Designing a minibinder against an MpsC domain protein

An arginine stands on one of the target's helices, its positive charge right beside a patch made largely of proline, leucine and valine. The target is a cyanobacterial protein containing a Na+-translocating membrane potential-generating system MpsC domain, and the binder is a 70-residue helical miniprotein. Every structure and outcome here is a computed view of the interface, with no experiment behind it.

Target sequence: MEIPKPTKGQLERNLSQRIQGLYRSYLESQPAEVACQIFDNKIAIVLDNFMTRPVQLLAEQGKRELAQQVRFNLNKALEPQLKALIEEVVGVPVIDWLSDAKLESGHIGTIAILAATPELGQEASTTAVKSEKAIADGDE

Starting binder: NKEKLKELEKELERIYDKYEKENPDSKVHRESVFDALIDFIIKNGYEDISDDDMAKIIVKYIEKFIKKLQ

Predicted structure:
Amino acid sequence: MEIPKPTKGQLERNLSQRIQGLYRSYLESQPAEVACQIFDNKIAIVLDNFMTRPVQLLAEQGKRELAQQVRFNLNKALEPQLKALIEEVVGVPVIDWLSDAKLESGHIGTIAILAATPELGQEASTTAVKSEKAIADGDE
Amino acid sequence: NKEKLKELEKELERIYDKYEKENPDSKVHRESVFDALIDFIIKNGYEDISDDDMAKIIVKYIEKFIKKLQ
């Protein structure tokens, strides 16, 4: 029996939830929003309003350059766990990782490049499901 | 300055070890550890250390915390 493949949207939501959980679990801090979009063999990940406690304290003390450096290095330190999480969710290896952070906006942007396009189920089109149900019942 | 870097690392290790020893379940005290590390750095004037070197040291101790959770 083959397990149903997730839709693009289901993978994206799962990734977003898991990424927030990763940051919450390890840093007591989570982004206000995690946006994940899968396109071809790539994933765009944008974290919004992400400031860990150390980064926030440094920024509050006027150490903006250091705060940005800490944010960058912290994100780099979490890369292996984030890559492993992505590989678990999408079922294909991550082969490249492009990331940068902006202190003033609070954004971290990442492009993960995958070894292959994730296998996606057909959109859970209500048309296909509704058609089968309508025919079977004869309510039509 | 390599000597100041070693000195800083020694002091941050002491602070981290103290907090870890006093709070083996760090859920409640994670913010306190980060606050103590950053407060020490700001108050002790390590301005001769580059931001790149300083950030790497700060993240080293954050990473120790992350690894403890695994």
């Amino acid at each position: 029996m083959e397990i149903p493949k997730p839709t693009k949207g289901q993978l994206e939501r799962n990734l977003s939830q898991r990424i927030q959980g990763l940051y919450r679990s390890y840093l007591e801090s989570q982004p206000a929003e995690v946006a994940c979009q899968i396109f071809d063999n790539k994933i765009a990940i944008v974290l919004d309003n992400f400031m860990t406690r150390p980064v926030q304290l440094l920024a509050e003390q006027g150490k903006r350059e250091l705060a940005q450096q800490v944010r960058f290095n912290l994100n780099k330190a979490l890369e292996p766990q984030l890559k492993a999480l992505i590989e678990e969710v999408v079922g294909v290896p991550v082969i490249d990782w492009l990331s940068d952070a902006k202190l003033e906006s609070g954004h971290i942007g990442t492009i993960a490049i995958l070894a292959a396009t994730p296998e996606l189920g057909q959109e859970a089109s209500t048309t296909a499901v509704k058609s089968e149900k309508a025919i079977a019942d004869g309510d039509e | 300055n390599k000597e100041k870097l070693k000195e800083l690392e020694k002091e941050l290790e002491r602070i981290y070890d103290k907090y870890e020893k006093e709070n083996p379940d760090s859920k409640v005290h994670r913010e306190s550890v980060f606050d103590a590390l950053i407060d020490f750095i700001i108050k002790n004037g390590y301005e001769d250390i580059s931001d790149d070197d300083m950030a790497k040291i700060i993240v080293k101790y954050i990473e120790k915390f992350i690894k403890k959770l695994q």

The arginine is target R53. In the starting model, the binder's second helix pairs D35 with it, pairs R30 with target E28, and lays F34 and I38 against target P54. The third helix runs along target L66, V70 and L74. In each round, a script makes substitutions in the running best, and the variant is compared with that design.

1. With D51N/E63L, computed binding goes up, and the variant becomes the running best. Binder N51 rests against target L66 as the aspartate did, while binder position 63 trades a contact with target A77 for one with L74. Removing charges beside two leucines plausibly suits this greasy surface, though neither substitution can be credited alone. Binder R30 loses its hydrogen bond to the backbone of target S25.

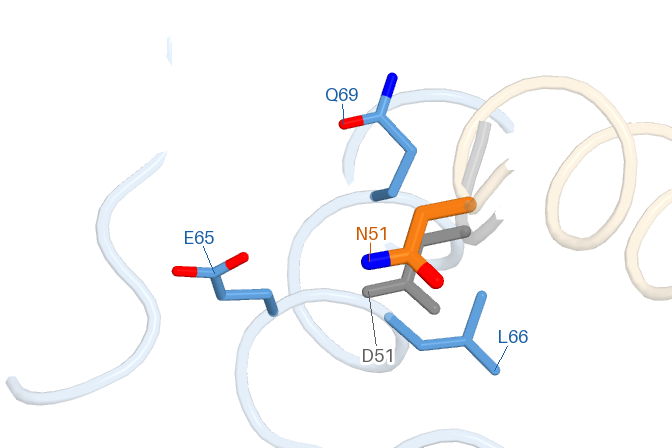
Binder D51N near target E65, L66 and Q69, with the old side chain in gray, the new one in orange and target residues in blue. The close-ups each come from a single predicted structure, whose polar contacts are dashed; some don't hold up in repeat predictions, and the text doesn't count them.

2. D52Q/I62Y leaves predicted affinity about level, so neither is kept. Binder position 52 only grazes target Q69 and N73 either way. Binder Y62 retains the isoleucine's contacts with target P54 and L74 and adds a hydrogen bond to the backbone of L27. That gain may be offset elsewhere, as binder F34 parts from target R53 and binder L63 from target L74.

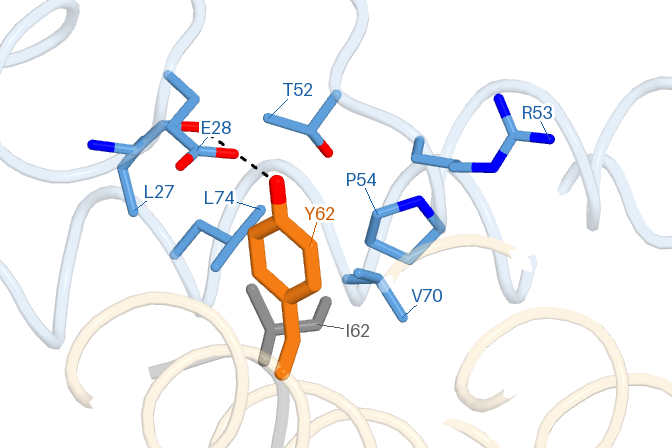
Binder I62Y among target L27, E28, T52, R53, P54, V70 and L74.

3. D35Q/M54L makes little difference to computed binding, and the running best stands. Binder Q35 still touches target L57 but gives up the salt bridge to R53, and binder L54 takes over the methionine's contact with target L66. The bridge appears dispensable here, at least with a polar replacement and this partner substitution.

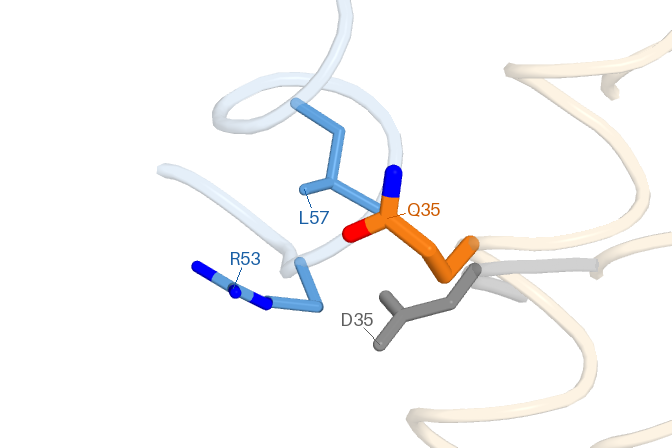
Binder D35Q beside target R53 and L57.

4. R30W/V59L is predicted to diminish binding sharply and is discarded. Binder W30 lies against target L27 and P54, at the price of the arginine's salt bridge to E28. Binder L59 keeps target N73 and reaches A77, but leaves V70 and L74, and binder L63 also comes off L74. The new hydrophobic contacts apparently cannot repay the lost charge pair and the looser hold on the target helix.

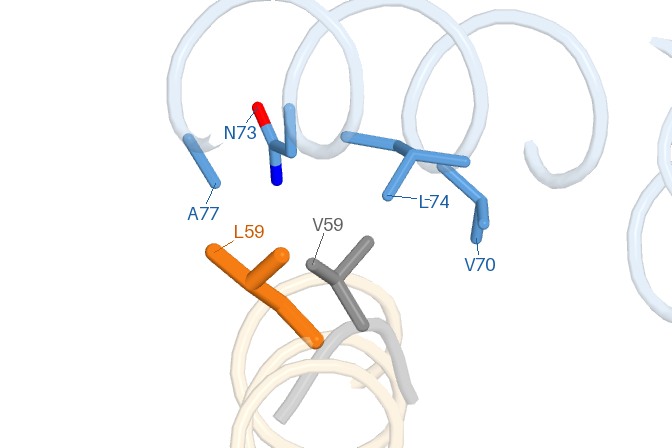
Binder V59L with target V70, N73, L74 and A77.

5. For R30M/I38L, predicted affinity is lower, and the pair is dropped. Binder M30 merely brushes target R53 and offers E28 no charge. Binder L38 holds target L57 and L58 but misses P54, while binder F34 loses target R53 and binder D35 loses target L57. The second helix seems less well seated overall, which either substitution could cause.

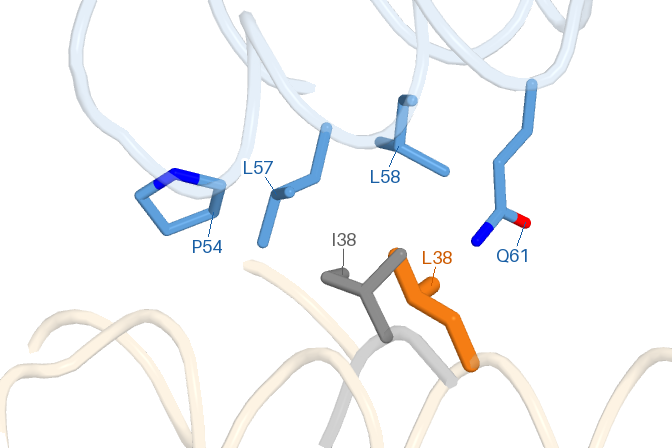
Binder I38L facing target P54, L57, L58 and Q61.

6. K56N/I58W sends computed binding steeply down and is not carried forward. The variant cannot be placed reliably on the target, so it has no contacts to interpret. Beforehand, binder K56 only skims target N73, whereas binder I58 fits against target L66 and V70. An indole too bulky for that spot is the likelier culprit, but this is an inference.

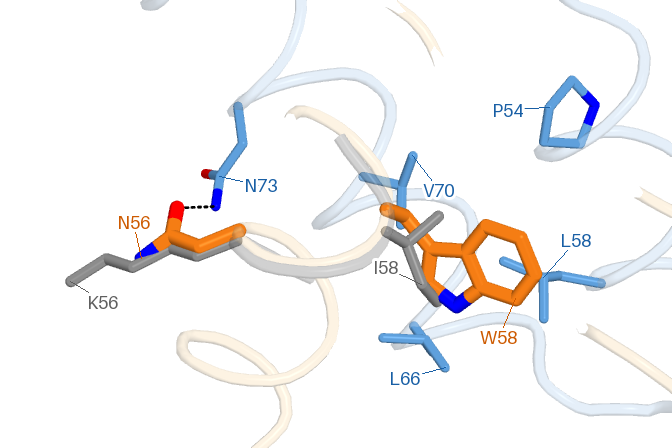
Binder I58W and K56N, shown with target P54, L58, L66, V70 and N73.

7. After F34V/K68D, predicted affinity is essentially unchanged, and the running best stays. Binder V34 keeps target P54 but no longer reaches R53. Binder D68 lets go of target Y26, and binder E31 sits near the like charge of target E28. The contacts look poorer than the outcome, which suggests that a small hydrophobe suffices at 34 and that K68 contributes little.

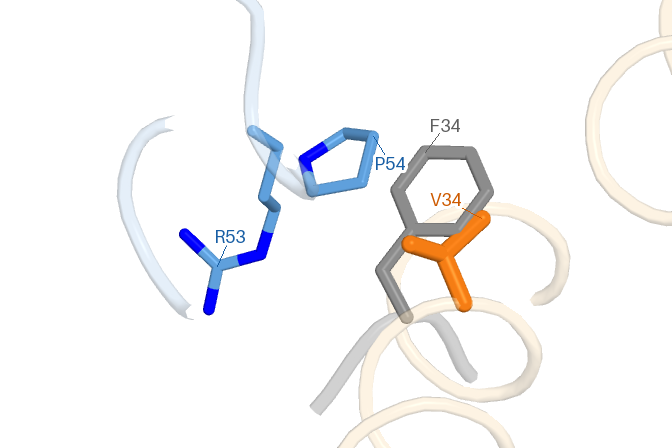
Binder F34V next to target R53 and P54.

8. F34K/I62K is expected to hurt binding severely, and it is set aside. No trustworthy binding arrangement emerges. In the running best, binder F34 and I62 both cover target P54, with F34 also touching R53 and I62 touching L74. Lysines would bring charge onto this nonpolar patch, close to an arginine that should repel them, which probably explains the loss.

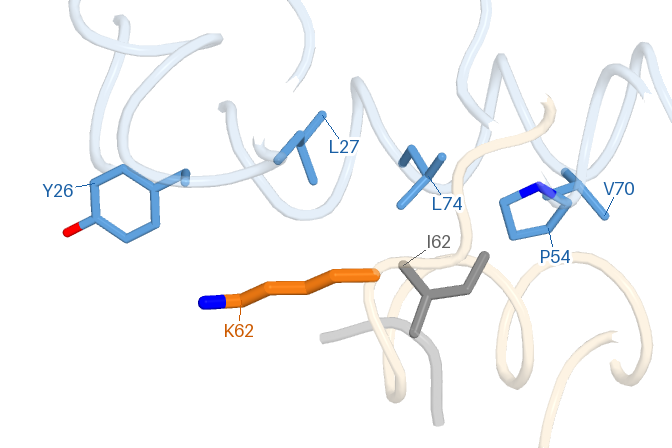
Binder I62K, with the variant laid onto the earlier design's pose, among target Y26, L27, P54, V70 and L74.

9. Computed binding holds roughly steady with L63M/K68Y, and neither is adopted. Binder M63 moves from target L74 to A77 and L78, and binder I62 also loses L74. Binder Y68 gives up target Y26 without finding a lasting partner. The flexible methionine seems to exchange one hydrophobic resting place for a comparable one.

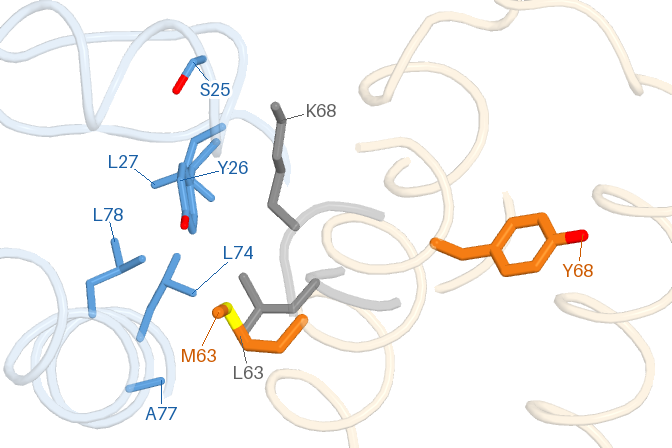
Binder L63M and K68Y near target S25, Y26, L27, L74, A77 and L78.

10. D35Y/L63Y gives a much lower predicted affinity and is rejected. Binder Y35 touches target L57 but cannot form the salt bridge to R53, and binder F34 loses that arginine too. Binder Y63 shifts from target L74 to A77. Comparable contacts disappear without penalty in rounds 3, 7 and 9, so the bulk of the rings, or the combined losses, may be responsible.

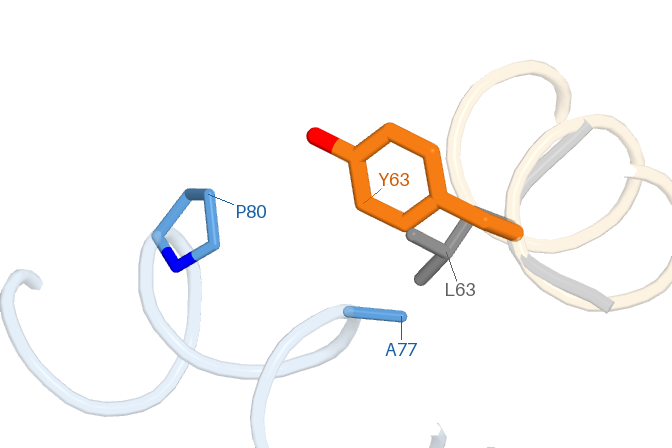
Binder L63Y, with the old binder laid onto the new pose, beside target A77 and P80.

11. I62H/K68L is predicted neither to boost nor to diminish binding appreciably, leaving the running best in place. Binder H62 preserves the contacts with target P54 and L74 and also meets T52, with which it forms a hydrogen bond. Binder L68 replaces the lysine against target Y26. Position 62 seems to accept a polar ring, though the cost of taking it out of water may cancel its hydrogen bond.

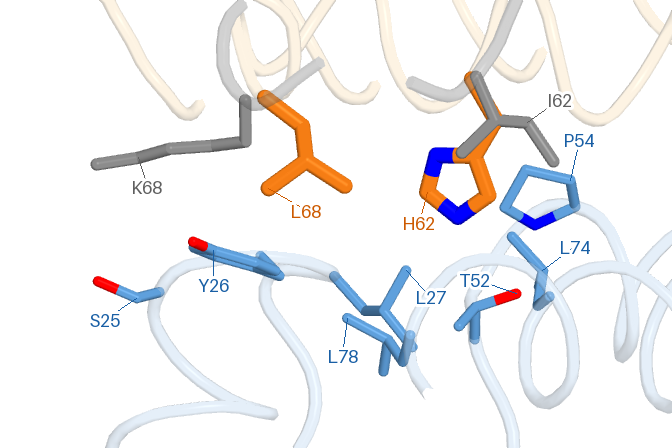
Binder I62H and K68L with target S25, Y26, L27, T52, P54, L74 and L78.

12. With I66T/K68W, computed binding scarcely moves, and the pair is not retained. Binder T66 loses target L27 but stays against Y26 and hydrogen-bonds to its backbone. Binder W68 spreads over target Y26, L78 and Q81 and bonds to the backbone of A77. The contacts do not explain why this larger footprint brings no benefit.

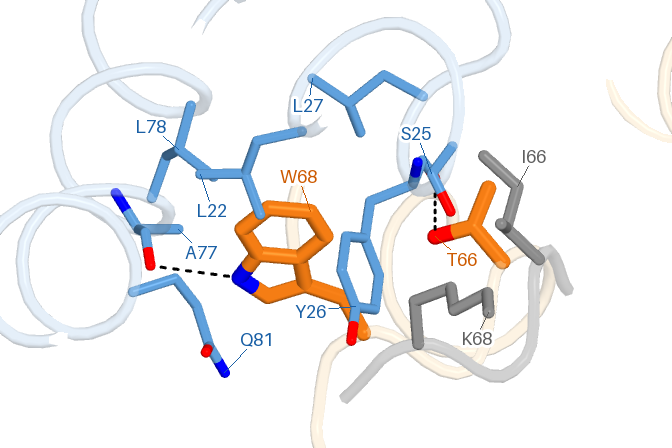
Binder K68W and I66T near target L22, S25, Y26, L27, A77, L78 and Q81.

13. R30L/A55Y is predicted to diminish binding drastically and goes no further. The modelled placement is too uncertain to read. Leucine at binder position 30 cannot pair with target E28, and binder A55 had been tucked against target Q69 and V70, probably with little room for a tyrosine. Either change could account for the outcome.

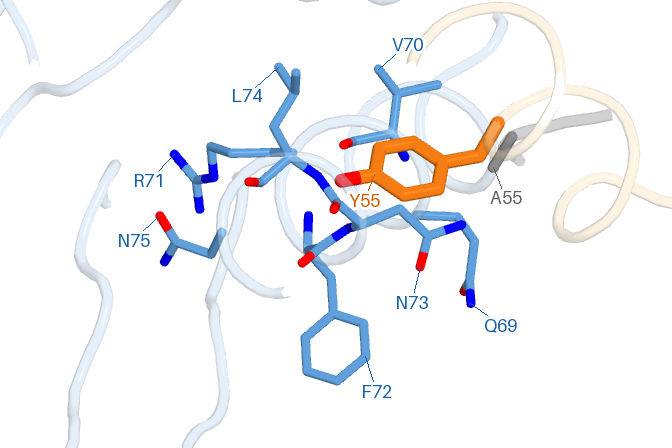
Binder A55Y, with the variant laid onto the earlier design's pose, along target Q69, V70, R71, F72, N73, L74 and N75.

14. Under D35I/M54F, computed binding falls a long way, so the running best is unchanged. Binder I35 keeps target L57 and forfeits the salt bridge to R53, while binder F54 still meets target L66. This is the same contact pattern as in round 3, so the difference presumably lies in the side chains themselves: a nonpolar branch beside the arginine, a stiff ring against the leucine, or both.

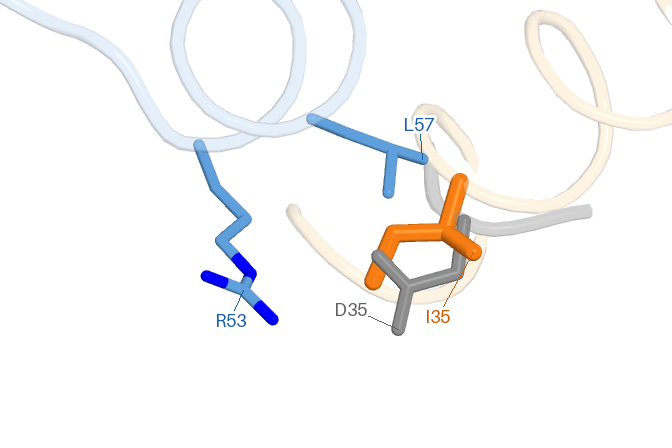
Binder D35I alongside target R53 and L57.

15. E31D/I62Y is expected to help binding, and both enter the running best. Binder E31 only leaned on target R53, whereas the shorter D31 also forms a salt bridge with it. Binder Y62 again bonds to the backbone of target L27 and covers P54, though both it and binder L63 lose target L74. Binder F34 gains target L57, binder I38 leaves target P54, and binder R30 keeps its salt bridge to target E28 with less close contact. Since I62Y brings no net gain in round 2, D31 is the likelier source, alone or together with the tyrosine.

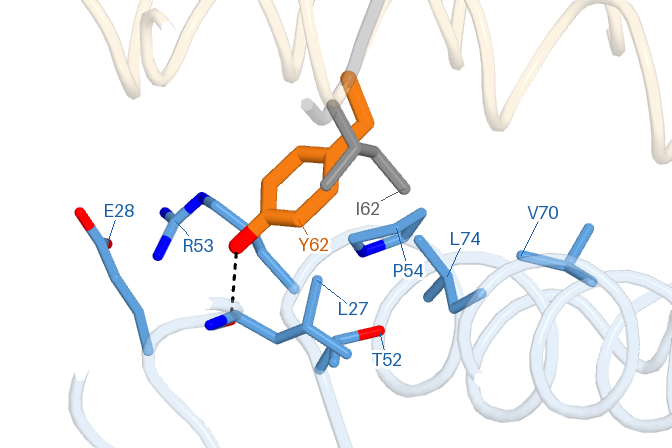
Binder I62Y surrounded by target L27, E28, T52, R53, P54, V70 and L74.

16. Predicted affinity drops with D35Y/V59S, and both are left behind. Binder Y35 loses the salt bridge to target R53 and hardly reaches L57, which binder F34 also releases. Binder S59 retains target L74 but seems too small to span V70 and N73. Binder L63 regains target L74, apparently without making up the difference.

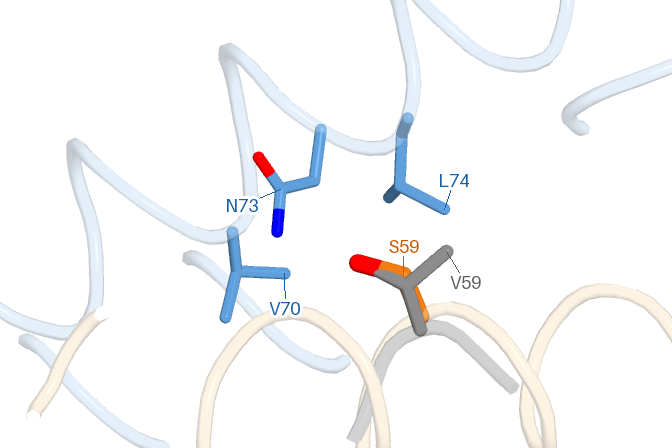
Binder V59S opposite target V70, N73 and L74.

17. D52S/V59Q is predicted to boost binding, and the variant takes over as the running best. Binder S52 is peripheral, just skimming target Q69. Binder Q59 gives up target V70 but lies along N73 and L74, and binder L63 returns to L74. Glutamine may suit this half-polar spot, although no hydrogen bond from it is seen and the credit cannot be separated from D52S. The gain comes despite binder D31 now sitting near the like charge of target E28.

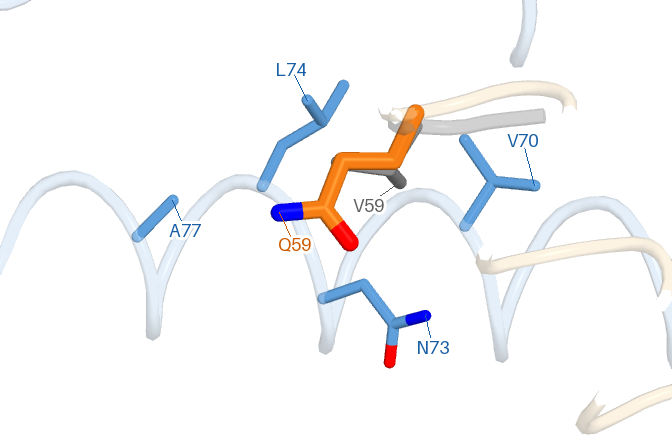
Binder V59Q against target V70, N73, L74 and A77.

The best design overall is that of round 17, carrying E31D/D51N/D52S/V59Q/I62Y/E63L. Its predicted affinity is far higher than that of the starting binder, and its interface is modelled with confidence.

Final binder: NKEKLKELEKELERIYDKYEKENPDSKVHRDSVFDALIDFIIKNGYEDISNSDMAKIIQKYYLKFIKKLQ

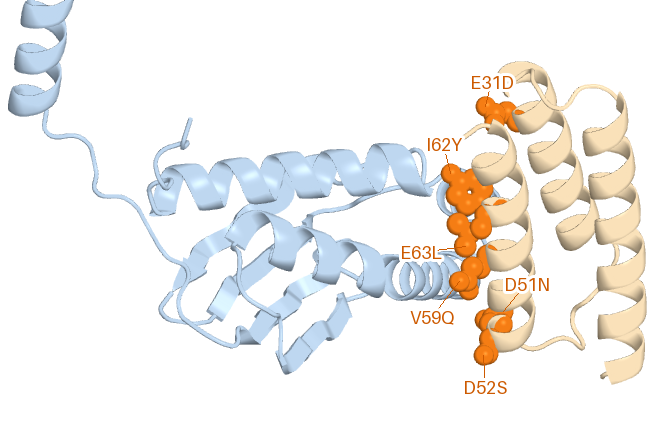
The whole final complex, with the target in pale blue, the binder in pale orange and side chains that differ from the start as orange spheres.

What the predictions favor is a hydrophobic center bordered by matched charges. Target R53 is best served by aspartates at binder positions 31 and 35, with glutamine tolerated at 35, and target E28 by arginine at binder position 30. Every variant that replaces R30, or puts tyrosine or isoleucine at 35, has lower computed binding, though each carries another substitution too.

In the center, the predictions favor nonpolar binder residues at 34, 38, 42, 54 and 58 over target P54, L57, L58, L66 and V70, with a small alanine at binder position 55. Binder position 62 takes isoleucine or a ring, and tyrosine there reaches the backbone of target L27. Leucine at binder position 63 and glutamine at 59 cover target L74, while the best design has neutral polar residues at 51 and 52. Binder position 68 accepts varied side chains without predicted gain. The changes to avoid, again judging from paired substitutions, are lysines over target P54, leucine or serine at binder position 59, and large aromatics at binder positions 54, 55, 58 and 63.